Biochemist: The target is a PepSY domain-containing protein from Dehalococcoidia, possibly just one domain of it.

Target sequence: MATAYDMGQEVLIKTVSEKGLSVREAAIRPYSGHTGMISDYHWIEPPSGQIFYLYTVRIGDTSKEIVLYEDEIEAVY

Starting minibinder: NKLVLSDAEIQERAAAFMKRYYKEIEGLAEEASSRREFLRNVQDLVFDVESSILSRKSVPKLMAVVVEGAEKVYDRVQRRLAQ

Predicted complex (target, then binder):
Amino acid sequence: MATAYDMGQEVLIKTVSEKGLSVREAAIRPYSGHTGMISDYHWIEPPSGQIFYLYTVRIGDTSKEIVLYEDEIEAVY
Amino acid sequence: NKLVLSDAEIQERAAAFMKRYYKEIEGLAEEASSRREFLRNVQDLVFDVESSILSRKSVPKLMAVVVEGAEKVYDRVQRRLAQ
């Protein structure tokens, strides 16, 4: 199994899309532009084979962790 | 503080979720521009309903089982719209 991000990797949380109406998207919006560290991951493979990767990200120097899709984060260079 | 569910409990909860949210899932299938968008929206619905109750480990497992059932709903809706 290959993922785009490694355990312990620092990532940047992207700006929440214009569709920030869901409860989940509203909950992650305050963290847009923040960095965090990948502490866990999971994947979901529906029968059609549309794989979704979900990452648990620990925010900055806090104990706060949130769950984000692969397309909601990016690498920090 | 949040619940961690066994595999059997996940199956039961997913069945209940599908029954309770069937109409919402149909609406998502009708409105989605793609299968991936539909599946993402169903997963977000599971998160919205369950994330305050279930552990971070259990929510993705529940999503996985719910999307199995939801894809059947998607296929049925898409066949209906194609007529």

Structural biologist: All the structures and binding outcomes here are computed predictions, not experimental measurements.

Biochemist: What does Q43→S do in the binder's second helix?

Structural biologist: The calculation disfavors it. Glutamine packs against target I44 and F52 and hydrogen-bonds to Y69. Serine touches F52 and Y69 but loses I44 and the hydrogen bond, while binder R36 and L39 slip off F52. It is probably too small to fill this space. The starting sequence remains the working design.

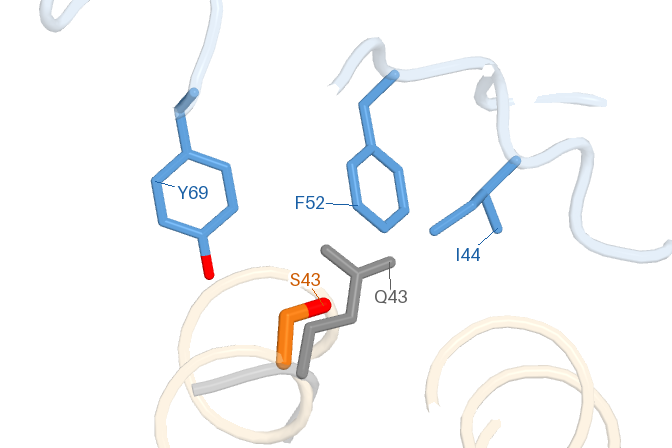
Q43→S beside target I44, F52 and Y69, with the old side chain gray, the new one orange and target residues blue. The close-ups each come from a single predicted structure, whose polar contacts are dashed; only those that persist from model to model count as bonds in the text.

Biochemist: What about R36→N, E37→K and D44→N together, in the same helix?

Structural biologist: That variant is strongly disfavored, and no reliable complex is predicted. In the working design, binder R36 hydrogen-bonds to the backbone of target I51 and rests on F52, while E37 only grazes the target. Binder D44 forms a salt bridge with target R24 and a hydrogen bond to Y69. Asparagine cannot supply that charge, but the mutations' effects are inseparable.

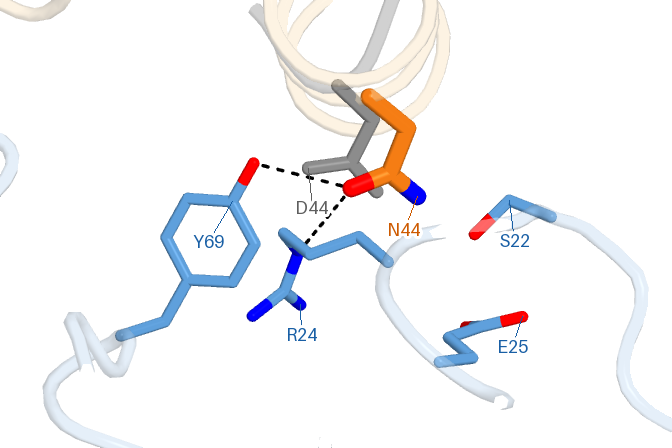
D44→N with target S22, R24, E25 and Y69.

Biochemist: And P60→Y, in the third helix?

Structural biologist: This one is favored by the calculation and joins the working design. Tyrosine packs on target H42 and L54, as proline does, but its broad ring may cover them better, and removing proline may steady the helix. Binder F47 also gains contact with target V67, although binder R56 loses its packing there.

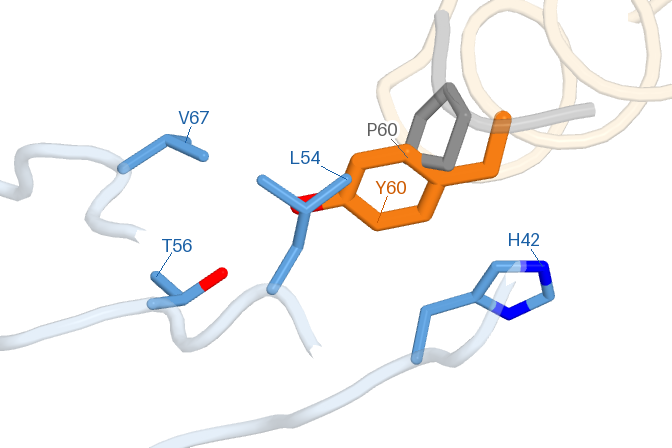
P60→Y with target H42, L54, T56 and V67.

Biochemist: How does E71→M fare, farther along that helix?

Structural biologist: It is heavily disfavored, leaving no dependable binding pose. The binder's glutamate hydrogen-bonds to both the backbone and the side chain of S48, in a target loop. Methionine is a poor hydrogen-bond partner, so it probably gives up an anchor.

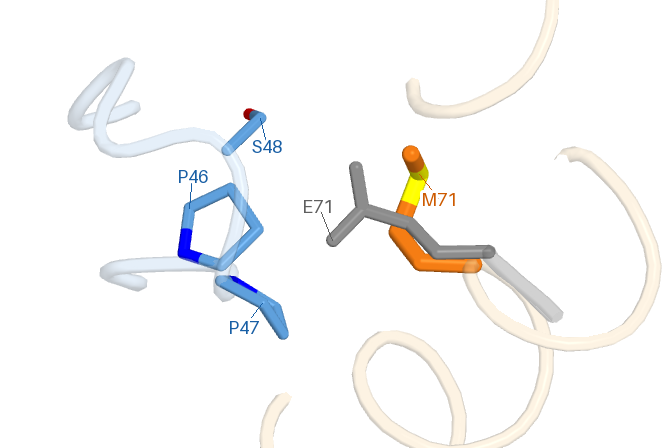
E71→M by target P46, P47 and S48.

Biochemist: Suppose the second helix takes R36→N, R40→Y and D44→W.

Structural biologist: The calculation strongly disfavors them and cannot place the binder with confidence. Binder R40 normally forms salt bridges with target D71 and E72, and binder D44 with target R24. Aromatic rings remove both charges, while R36, which reaches target Q50 and I51, is shortened. Any of these could matter.

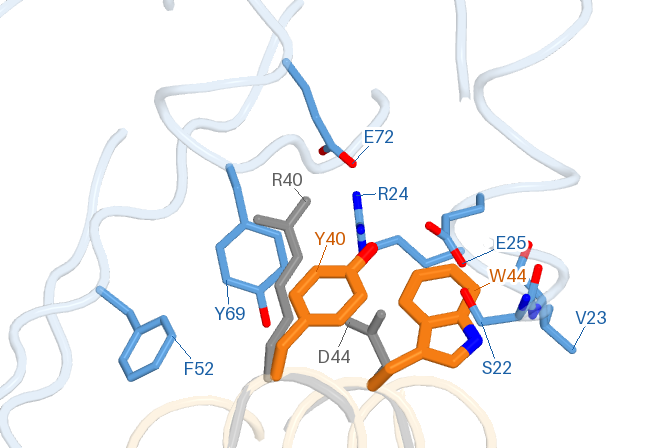
R40→Y and D44→W laid onto the earlier design's pose, near target R24, E25, Y69 and E72.

Biochemist: What comes of R36→E, F47→W and Y60→M, spanning both helices?

Structural biologist: They are sharply disfavored, with no trustworthy pose. The variant reverses the charge of binder R36, enlarges the ring lying against target R24 and V67, and removes the ring on target H42 and L54. No single mutation can be blamed.

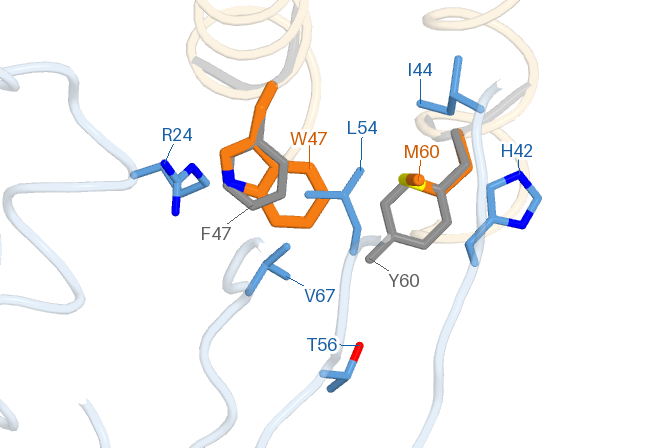
Y60→M and F47→W laid onto the earlier design's pose, with target R24, H42, L54 and V67.

Biochemist: And E71→L in the binder?

Structural biologist: It is disfavored by a wide margin, again without a credible complex. Leucine's side chain cannot hydrogen-bond to target S48. Together with the methionine result, this suggests that the loop needs a polar partner here.

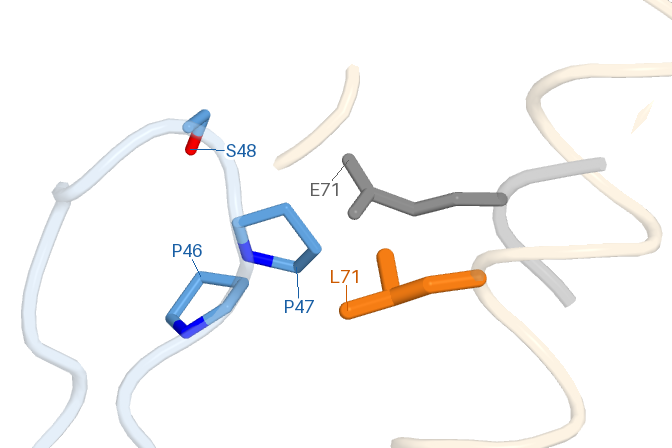
E71→L next to target P46, P47 and S48.

Biochemist: What happens with Q43→L?

Structural biologist: The calculation favors it, so the working design keeps it. Leucine stays on target F52 and gives up glutamine's hydrogen bond to Y69. Meanwhile binder D44 gains packing on Y69, and binder M63 on target L54. Given the serine result, this aromatic patch seems to value nonpolar bulk above that hydrogen bond.

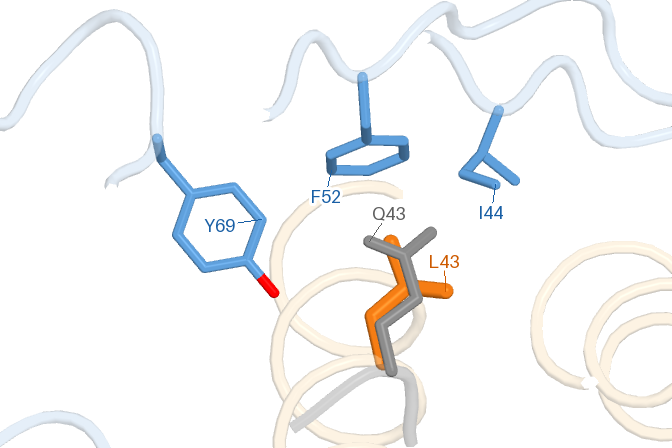
Q43→L among target I44, F52 and Y69.

Biochemist: How about R40→P, F47→R and E68→K in the binder?

Structural biologist: That combination is strongly disfavored, and its pose is unresolved. Proline removes the salt bridges to target D71 and E72 and may distort the second helix. Arginine puts positive charge where phenylalanine lay against target R24, and lysine replaces a glutamate resting on target P47. Their separate costs are unknown.

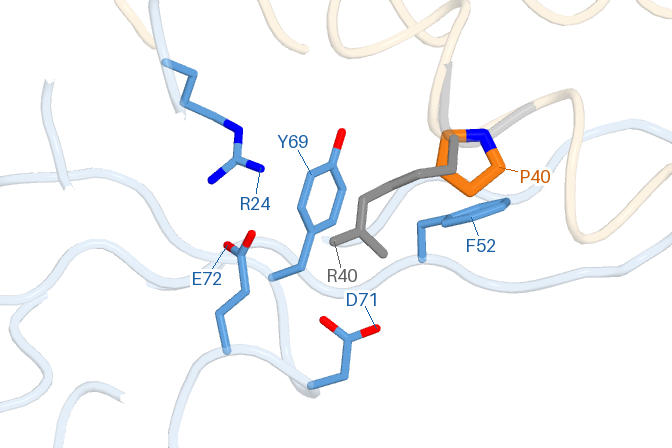
R40→P laid onto the earlier design's pose, near target R24, Y69, D71 and E72.

Biochemist: What does the calculation make of L43→I, D48→W and Y60→I?

Structural biologist: It disfavors them. Binder I43 adds contacts with target I44 and Y69. However, binder W48 loses aspartate's hydrogen bonds to the backbone of target V23 and R24, and binder I60 keeps target H42 but loses L54, as does binder M63. Those losses may outweigh the new packing, though none is isolated.

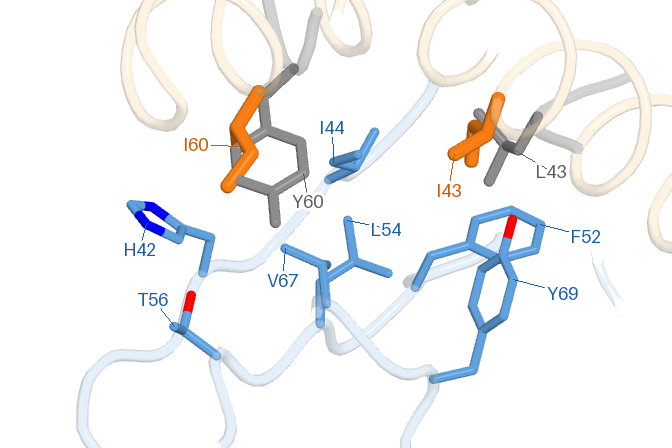
Y60→I and L43→I with target H42, I44, F52, L54 and Y69.

Biochemist: And the binder mutations R35→L, D44→H and E71→I?

Structural biologist: These are heavily disfavored, and no convincing pose emerges. Binder R35 only brushes the target, but histidine removes the negative charge facing target R24, and isoleucine cannot hydrogen-bond to target S48. The earlier results at binder position 71 suggest that isoleucine alone might suffice.

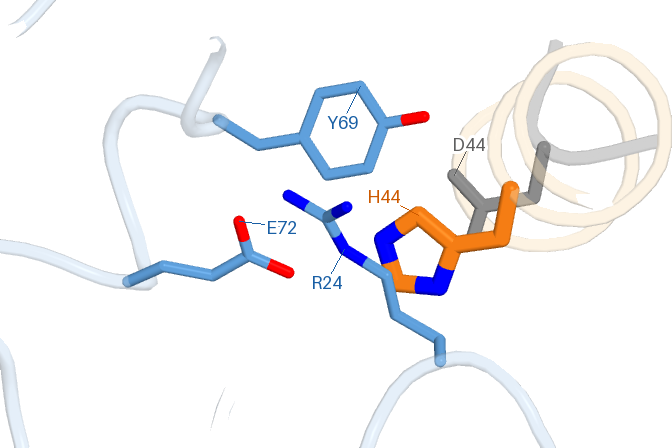
D44→H near target R24, Y69 and E72.

Biochemist: Where do R35→G, Y60→N and V67→P leave the binder?

Structural biologist: Strongly disfavored by the calculation. Binder N60 holds target H42 but loses L54, binder P67 still packs on target P46, and position 35 remains marginal. Those modest contact changes hardly explain the drop. Glycine and proline both tend to destabilize helices, which may contribute.

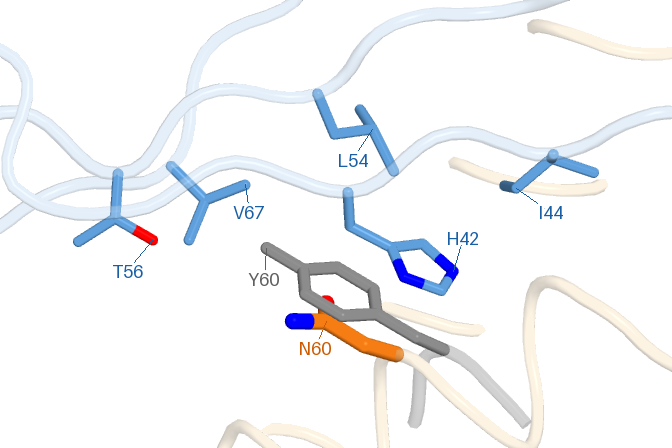
Y60→N with target H42, I44 and L54.

Biochemist: What about R20→K in the first helix, with V46→I and F47→M in the second?

Structural biologist: The variant is favored and becomes the working design. Binder positions 20 and 46 make no lasting target contact before or after. Methionine keeps phenylalanine's packing on target R24 and trades target V67 for Y69, while binder R36 and L39 gain contacts with target Q50. A flexible side chain may fit better here, but the other mutations could help through the fold.

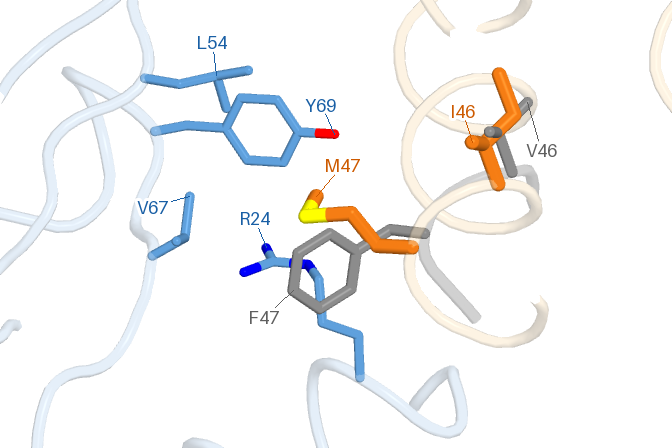
F47→M and V46→I with target R24, L54, V67 and Y69.

Biochemist: What does R40→V do by itself?

Structural biologist: The calculation disfavors it strongly. Valine packs on target F52 and Y69 but cannot form arginine's salt bridges with target D71 and E72. Binder R36 also loses its hydrogen bonds to target Q50 and I51. The charge pairing seems well worth having, even with the target's positive R24 nearby.

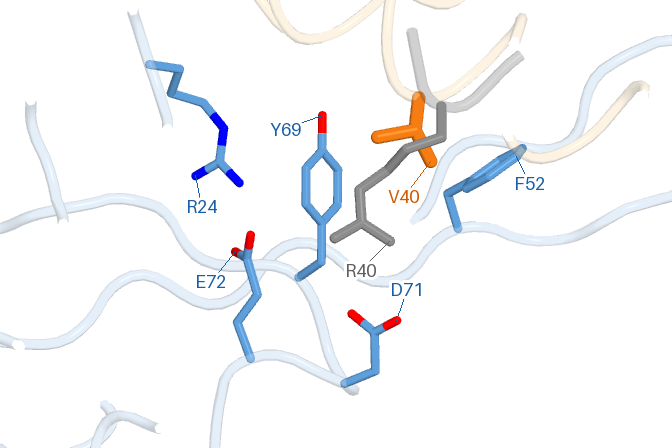
R40→V with target R24, F52, Y69, D71 and E72.

Biochemist: And D44→E in the binder?

Structural biologist: It is disfavored despite preserving the charge. Glutamate packs on target R24 and Y69, but loses aspartate's salt bridge and hydrogen bond to them, and comes near the target's negative E72 instead of E25. Binder M47 also leaves Y69. The extra carbon probably misplaces the carboxylate.

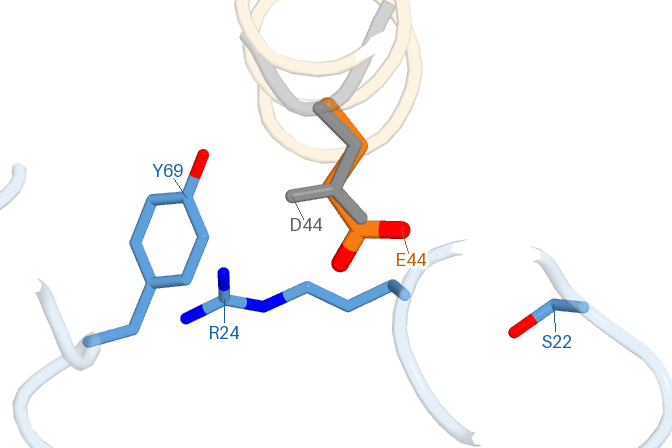
D44→E beside target S22, R24 and Y69.

Biochemist: How does L39→F compare, in the second helix?

Structural biologist: The calculation is about neutral, so leucine stays. Phenylalanine retains target P46 and F52 but loses Q50. Binder L43 gains target I44, while binder E71 shifts toward target P47 and keeps only its hydrogen bond to the S48 side chain. The gains and losses seem to balance.

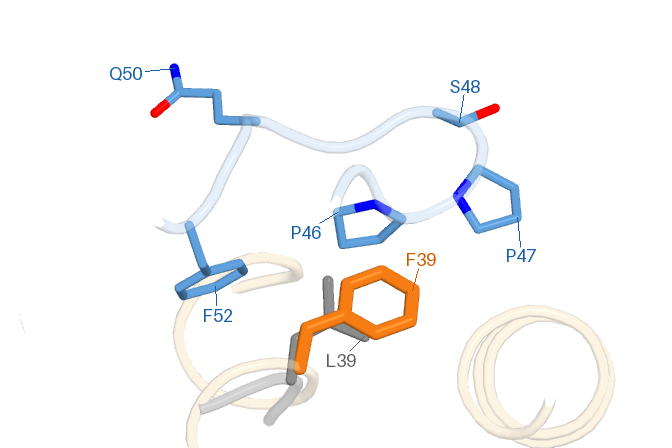
L39→F among target P46, S48, Q50 and F52.

Biochemist: And D48→S in that helix?

Structural biologist: It is neither favored nor disfavored, and aspartate stays. Serine loses the hydrogen bond to the backbone of target R24 and only skims V23. Binder D44 exchanges its salt bridge with R24 for packing and adds a backbone hydrogen bond to target Y69. That may compensate, and it suggests this salt bridge is not indispensable.

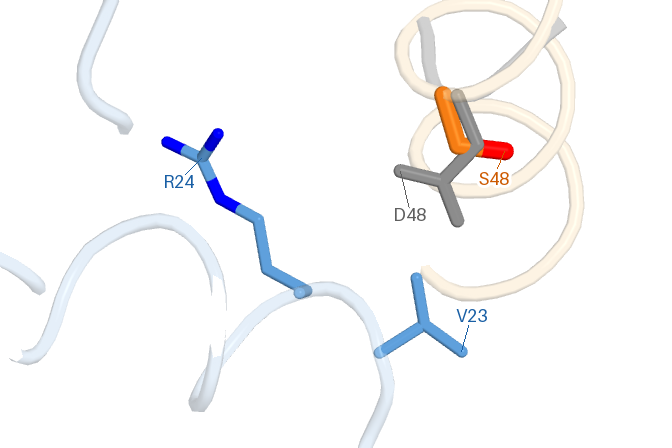
D48→S by target V23 and R24.

Biochemist: Which design comes out best overall?

Structural biologist: The one carrying R20→K, Q43→L, V46→I, F47→M and P60→Y. The calculation favors it greatly over the start and predicts its interface confidently.

Final sequence: NKLVLSDAEIQERAAAFMKKYYKEIEGLAEEASSRREFLRNVLDLIMDVESSILSRKSVYKLMAVVVEGAEKVYDRVQRRLAQ

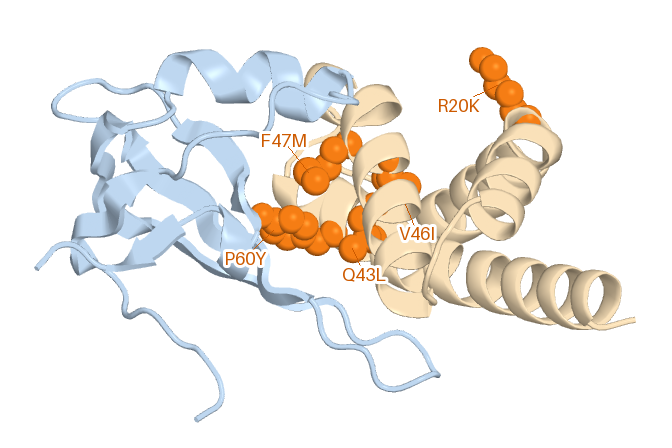
The final complex, with the target pale blue, the binder pale orange and side chains that differ from the start as orange spheres.

Biochemist: So what does this target want from a binder?

Structural biologist: The predictions favor a nonpolar center with precisely placed polar groups around it, carried on the binder's second and third helices. Leucine at binder 43 suits target F52 and Y69, and leucine or phenylalanine at 39 covers target P46 and F52. Tyrosine at binder 60 covers target H42 and L54, with binder M63 alongside. Methionine at binder 47 fits against target R24 and Y69, though its benefit is not isolated.

Around that center, the predictions favor arginine at binder 40 for target D71 and E72, the short aspartate at binder 44 for target R24 and Y69, and glutamate at binder 71 for target S48. Binder R36 hydrogen-bonds to target Q50 and I51, but is never changed alone. Binder 48 tolerates serine.

The predictions argue against nonpolar replacements at binder 40 or 71, a longer acid at 44 and a tiny side chain at 43. Introducing proline or glycine into these helices also looks risky, although that evidence comes only from combined mutations.